# Side-chain changes in a minibinder designed against ester cyclase

Target, ester cyclase: MSTTAEENKRIVRRIRDEVEEQGDLESVDEIFAADVVVHTPMGEFRGREAIKEMYQSDNEAFSDSTETIHDVVADDDTVAIRMTERGTHDGEFLGMEPTGREYEIQTTAFLHLDDGKVTEWWIQPDTLGFFRQLGVDPEEISEAVPAADD

Starting binder: MDEAKAVVVAVLFRAMQTGDWAARIKIAEDALEQYADNPKIQKRIKKQLKFFKRIKKANDDDDDDDD

Predicted structure:
């Protein structure tokens, strides 16, 4: 096998330590495979450039971002992680003006690794909690603005 | 919550329910048409649309360098 569970855990922790907390987007090229796919509630991000665009958008919108890792389980090709994400919405987020509100949400993820690089990543944040903490309720708003199916 | 914020969030929520970035672009474009006479909504949705288009282009270029 090309990497160990402990090696895979260290590689995944580099995402938090280098990319997210230090803002080192060049680490994306070392951590992620060239053909990586990240699955988020917002959509799929394919390849290193799309991941960098994702982080650039997040960095514009949120400050003081931290991730507290609670559980990490791994084998020779998979890492599962449970964490708390925190931050402050003090910049523009996809057309939403800054609310100044803080968020604190639970997030889980599965990551696949091959030859020491992340090849696929499924991340599931508490999206409803996130919007509610920022002062919106997507379910209530969606009911008030009908879908385009009339 | 003001109307422009509500529309922006509604577009994001609907975009999260679709399967691809082309559909998300269509949703944002439809919102621009629906609210053509509202400058605050126009400005905000155009920012969403710019992001959606950047990601779609990046995804489409994933396995190719530019020619």

All structures and binding effects described here were predicted by computation, and none was measured in an experiment.

(1) Mutant M1D/V9Q/D62L had lower predicted affinity than the starting design, which remained the running best. Binder M1 and V9 had both rested against target V136 and I141, with V9 also reaching target M96. Of these contacts, only that between position 9 and I141 survived. Placing polar groups on a hydrophobic patch probably cost more than binder L62 gained by reaching target D35.

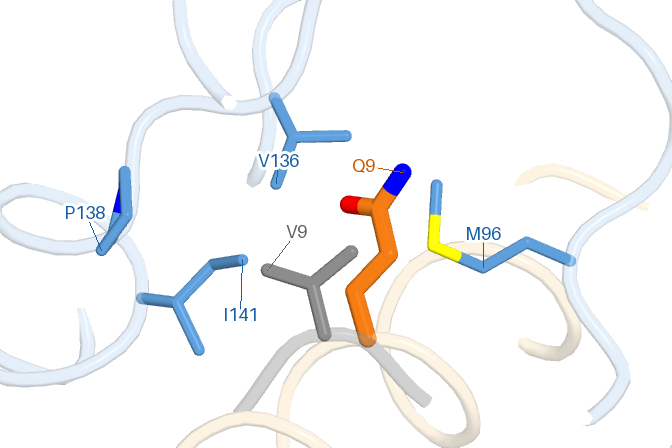
V9Q beside target M96, V136, P138 and I141, with the old side chain in gray, the new one in orange and target residues in blue. The close-ups each come from a single predicted structure, whose polar contacts are dashed; some don't hold up in repeat predictions, and the text doesn't count them.

(2) W21Y/R24L/R44V was disfavored by the calculation. Binder W21 had covered target M42 through F45 and hydrogen-bonded to the E44 backbone, whereas tyrosine met only target G43. R24L removed a hydrogen bond to the target M42 backbone, and R44V removed a salt bridge with target E97. Each change gave up a polar interaction, so any of them could have contributed.

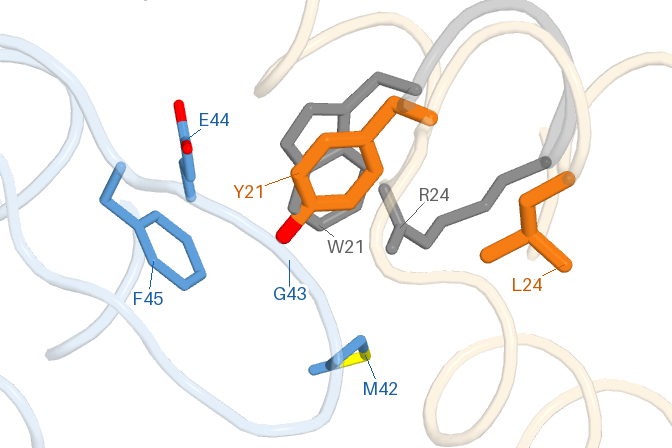
W21Y and R24L alongside target M42, G43, E44 and F45.

(3) A6Y/R44Q/I55K was predicted to destabilize the complex greatly. The mutant could not be placed reliably on the target, so no new contacts were available to explain the result. Previously, binder A6 had grazed target I141, binder R44 had paired with target E97, and binder I55 had lain against target F45 and E53.

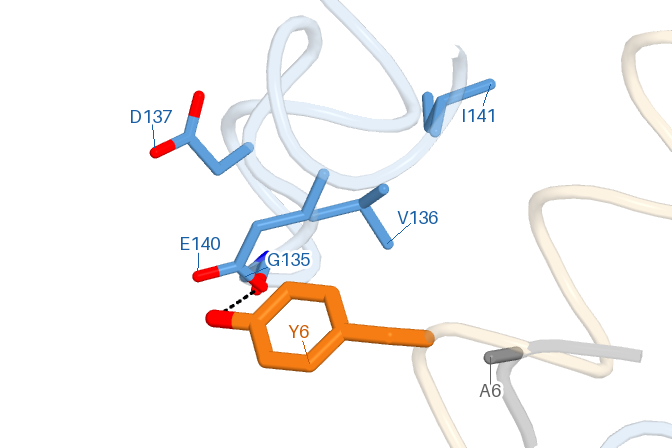
A6Y near target V136, D137, E140 and I141.

(4) With V9M/Q48I/R54Y, the modelled interaction got weaker. The longer binder M9 kept valine's partners and added target F131. However, binder I48 could not supply glutamine's hydrogen bond to the target L94 backbone, and binder Y54 touched target E53 without the former salt bridge. These losses may have outweighed both the added packing and a new salt bridge from binder D63 to target R46.

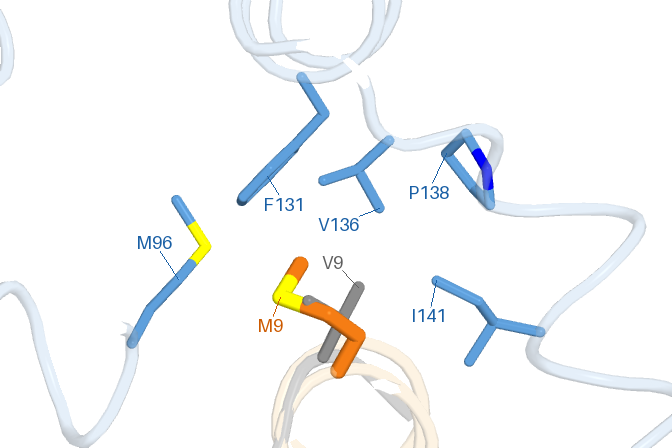
V9M among target M96, F131, V136, P138 and I141.

(5) K5Q/Q34E/D62A was favored by the calculation and became the running best. The binder shifted on the target, and its residue 5 left target V136 to sit loosely near G95 through E97. Binder A62 still met target R46, while position 34 made no lasting contact. Binder R44 gained a hydrogen bond to the target G95 backbone, and packing elsewhere was both gained and lost. The benefit may have come from this reseating, but could not be assigned to one change.

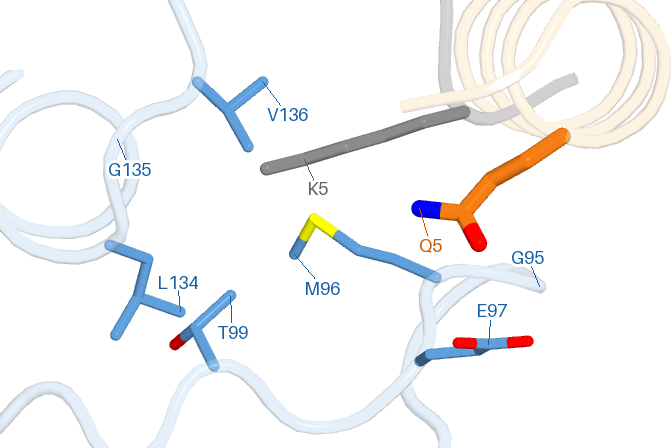
K5Q with target G95, M96, E97, G135 and V136.

(6) F13W/R14F/I55K was inferior by the score to the new running best. Binder W13 reached target L128 in place of I141, and position 14 stayed off the interface. Binder K55 formed a salt bridge with target E53, but also brought a charged side chain against the target F45 ring. The binder moved, and its W21 lost the hydrogen bond to target E44, a loss the new ion pair may not have repaid.

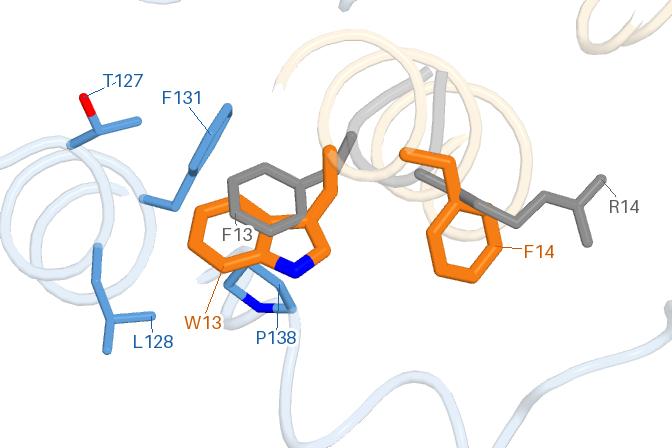
F13W and R14F with target T127, L128, F131 and P138, the old binder superimposed on the new pose.

(7) Predicted affinity decreased with R44H/F51T/N59H. Binder H59 preserved asparagine's hydrogen bonds to the backbone of target E44 and R46. Binder H44 hydrogen-bonded to target E92 and E97, but lacked arginine's salt bridge and its bond to target G95. The small binder T51 scarcely reached target S57, and binder R24 let go of the target M42 backbone. The contacts thus pointed mainly to losses away from position 59.

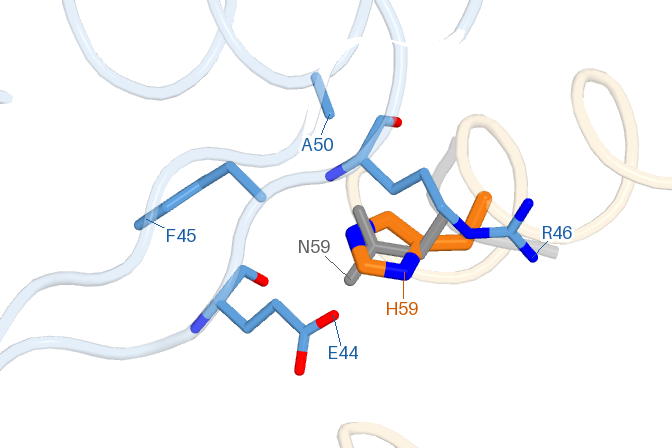
N59H beside target E44, F45, R46 and A50.

(8) With E3K/R24K/Q48L, predicted affinity increased greatly, and all three changes were carried into the running best. Binder Q48 had only skimmed target L94 and G95 since the shift in mutant 5, whereas leucine settled against L94, a plausible hydrophobic gain. Binder K24 kept the hydrogen bond to the target M42 backbone, and K3 had no stable partner. Binder Q5 also gained contact with target M96 and a hydrogen bond to the E97 backbone. The individual contributions were not separated.

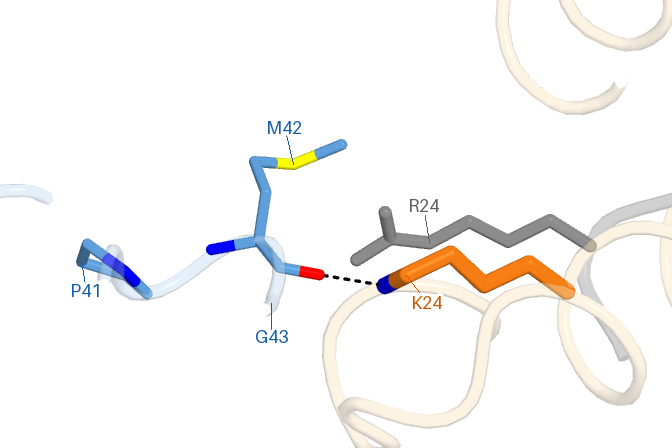
R24K next to target P41, M42 and G43.

(9) Y35F/K47H/R54K left predicted affinity essentially unchanged and was not retained. Binder H47 replaced a salt bridge to target E92 with a hydrogen bond, binder K54 still leaned on target E53, and position 35 lay outside the interface. The ion pair at position 47 therefore appeared replaceable.

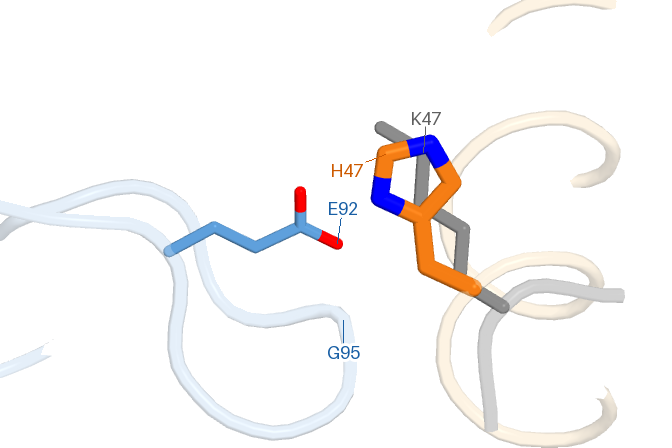
K47H with target E92 and G95.

(10) The calculation strongly disfavored V7I/K24I/N59I. Binder K24 had hydrogen-bonded to the backbone of target M42, and binder N59 to that of target E44 and R46. Isoleucine has no polar side-chain group, and all these bonds disappeared, as did the contacts of binder positions 51 and 59 with target F45. New packing between binder I7 and target V145 was apparently little compensation.

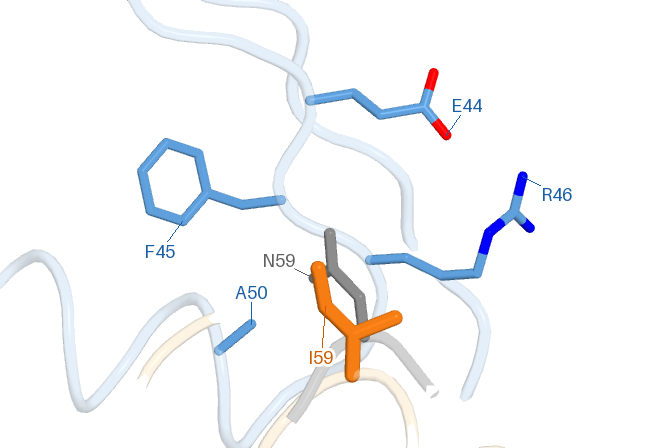
N59I near target E44, F45, R46 and A50.

(11) The modelled interaction got much weaker with W21T/R54H/N59D. Binder T21 was too small to cover the surface that tryptophan had occupied. Binder D59 formed a salt bridge with target R46, but lost the backbone hydrogen bonds and brought its negative charge close to target E44. Binder H54 hydrogen-bonded to target E53, while binder K24 released target M42. Bonds to side chains seemed a poor substitute for the hold on the target backbone.

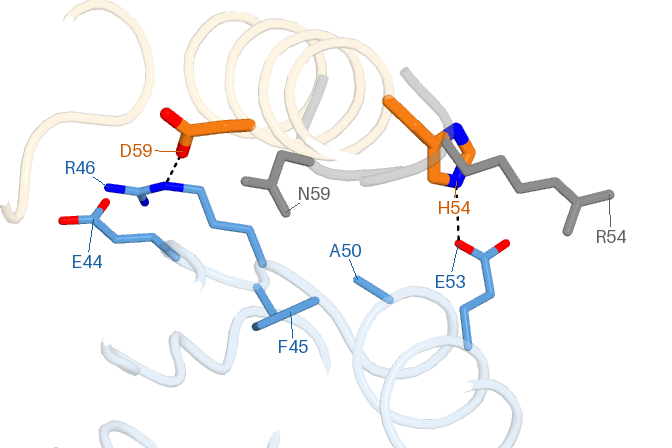
N59D and R54H with target E44, F45, R46, A50 and E53.

(12) F13L/M16F/K24R was far inferior by the score. Binder residue 13 lost target P138, binder residue 16 lost target F131, and the nearby binder L12 lost target M42. Arginine at position 24 did not recover the backbone hydrogen bond it had made in the starting design. Because arginine had served there before, disturbed hydrophobic packing along the first helix was a plausible cause.

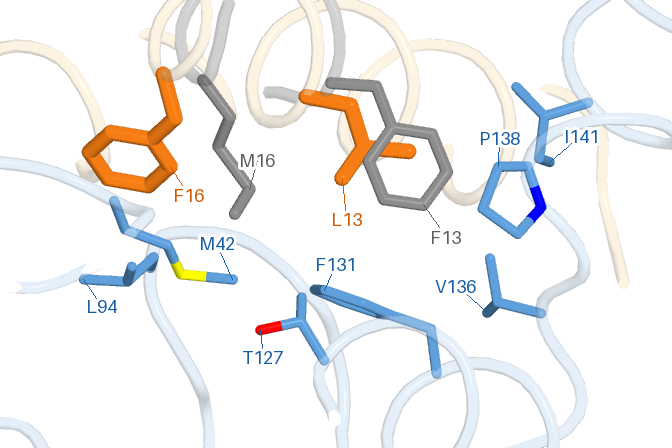
M16F and F13L among target M42, L94, F131 and P138.

(13) L12I/W21H/F51W was predicted to destabilize the complex. Binder H21 kept the hydrogen bond to the target E44 backbone, but its smaller ring no longer covered target M42, G43 and F45. Binder I12 exchanged target F131 for M96, and binder W51 added target M42. This suggested that the broad surface of W21 mattered alongside its hydrogen bond, although that change was not tested alone.

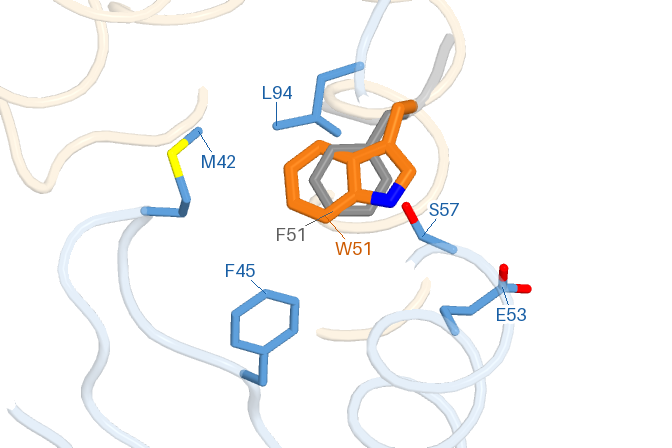
F51W with target M42, F45, E53, S57 and L94.

(14) Q5R/F51L/A62G caused a large decrease in predicted affinity. Binder R5 bonded to the target backbone at G135 instead of E97 and left target M96. Binder F51 had spanned target F45, S57 and L94, but leucine only brushed the last two, and binder G62 had little contact with target R46. Binder M1, V8 and F13 also lost packing, so the penalty was probably spread across the interface.

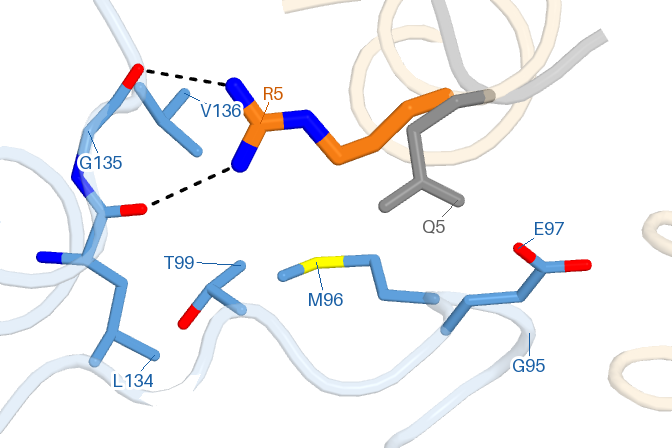
Q5R near target M96, E97, G135 and V136.

(15) V8L/L12Y/A58G was heavily disfavored by the calculation. The larger binder L8 and Y12 kept the same target partners, yet binder M16 lost target M42 and F131, possibly because the added bulk held it away. A58G removed a methyl group that had rested on target E49 and A50, and glycine may also have made the binder's third helix less stable.

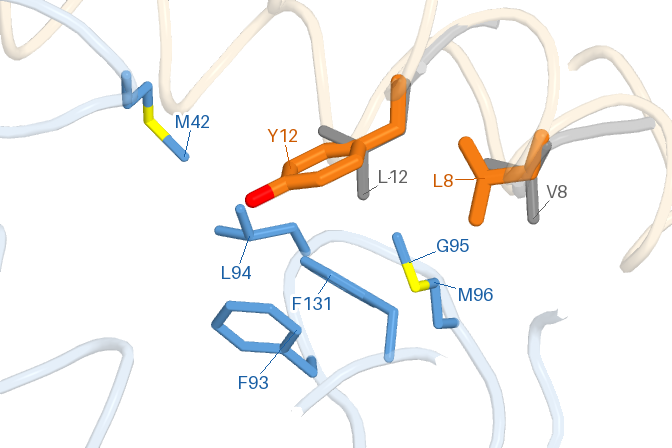
L12Y and V8L beside target M42, L94, G95, M96 and F131.

(16) For E34Q/N59R/D67M, the modelled interaction became far weaker. Binder R59 formed a salt bridge with target E44, but sat close to the like charge of target R46 and lost asparagine's backbone hydrogen bonds. This mirrored aspartate in mutant 11, suggesting that either charge would meet a repelling neighbor here. Binder Q34 touched target P146, and binder M67 found no consistent partner.

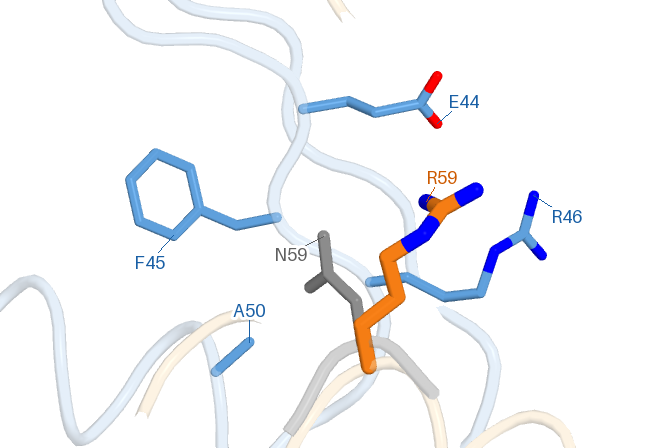
N59R alongside target E44, F45, R46 and A50.

(17) V9A/K24A/E34F proved inferior by the score. Binder A9 no longer reached target I141, and binder A24 could not hydrogen-bond to target M42. Binder L12 also lost target M42, and binder A58 lost target E49 and A50. New contacts, including binder F34 with target P146 and binder A10 with target I141, apparently did not make up for the shortened side chains.

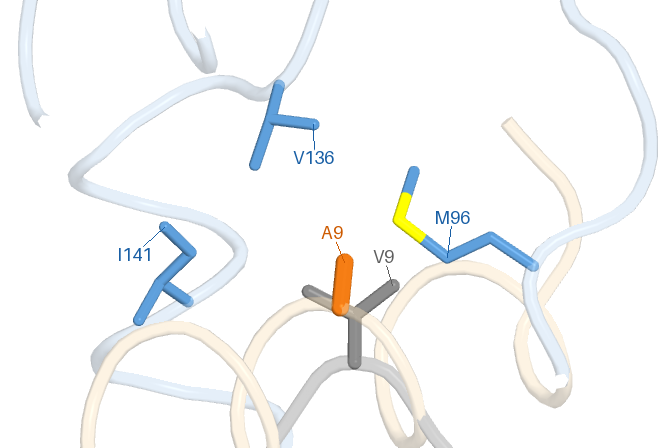
V9A with target M96, V136 and I141.

(18) K47M/F51Y/D63S was about equal to the running best by the score and was not adopted. Binder M47 and S63 gave up salt bridges with target E92 and R46, respectively, although binder R44 now paired with E92. Binder Y51 kept an aromatic ring against target S57 and L94 while losing F45. The lost salt bridges therefore seemed dispensable or readily compensated.

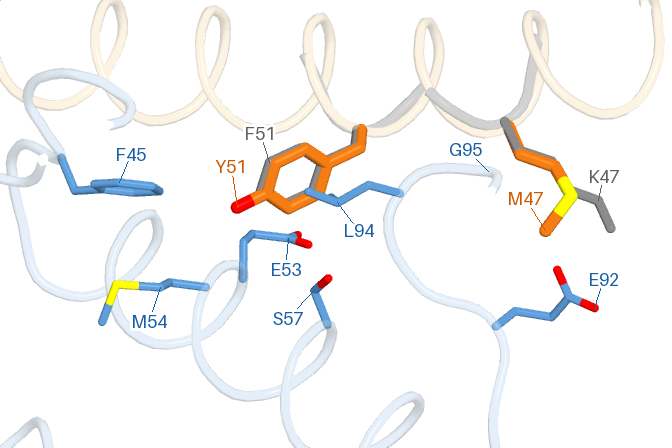
F51Y and K47M among target F45, S57, E92 and L94.

The best design overall was mutant 8, which carried E3K/K5Q/R24K/Q34E/Q48L/D62A relative to the starting binder and was far superior to it by the score, with a confidently predicted interface.

Final binder: MDKAQAVVVAVLFRAMQTGDWAAKIKIAEDALEEYADNPKIQKRIKKLLKFFKRIKKANDDADDDDD

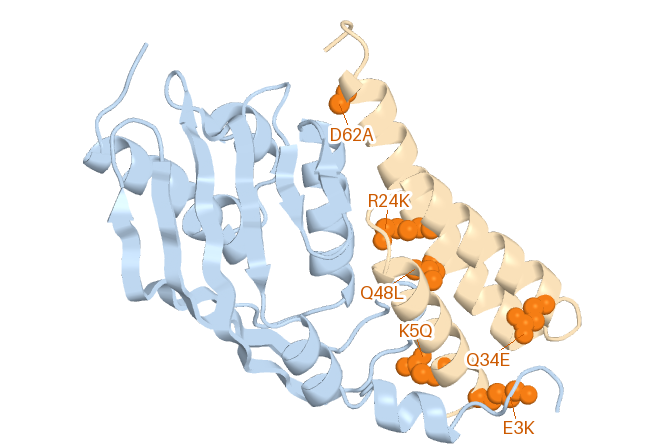
The whole final complex, with the target in pale blue, the binder in pale orange and the side chains that differ from the start as orange spheres.

Taken together, the predictions favored a binder that hydrogen-bonded to the target backbone from M42 to R46, although every mutant combined changes and the preferences at single positions remained inferences. This hold came from a long hydrogen-bond donor at binder position 24, tryptophan at 21 and a neutral asparagine at 59. Smaller residues at 21, aliphatic residues at 24, and charged or aliphatic residues at 59 all accompanied lower predicted affinity.

The predictions also favored closely fitted nonpolar side chains. Binder M1, V8, V9, L12, F13 and M16 covered the target surface formed by M42, L94, M96, F131, V136, P138 and I141, and mutants that made these binder residues larger, smaller or more polar were disfavored. In the binder's third helix, the preferred arrangement placed leucine at 48 against target L94, phenylalanine or tyrosine at 51, isoleucine rather than lysine at 55 against target F45, and alanine rather than glycine at 58 and 62. Binder Q5 and R44 supplied polar contacts around target E97, whereas binder positions 47, 54 and 63 tolerated some substitution. The calculation disfavored mutants that gained a salt bridge at the expense of hydrogen bonds to the backbone of target E44 and R46.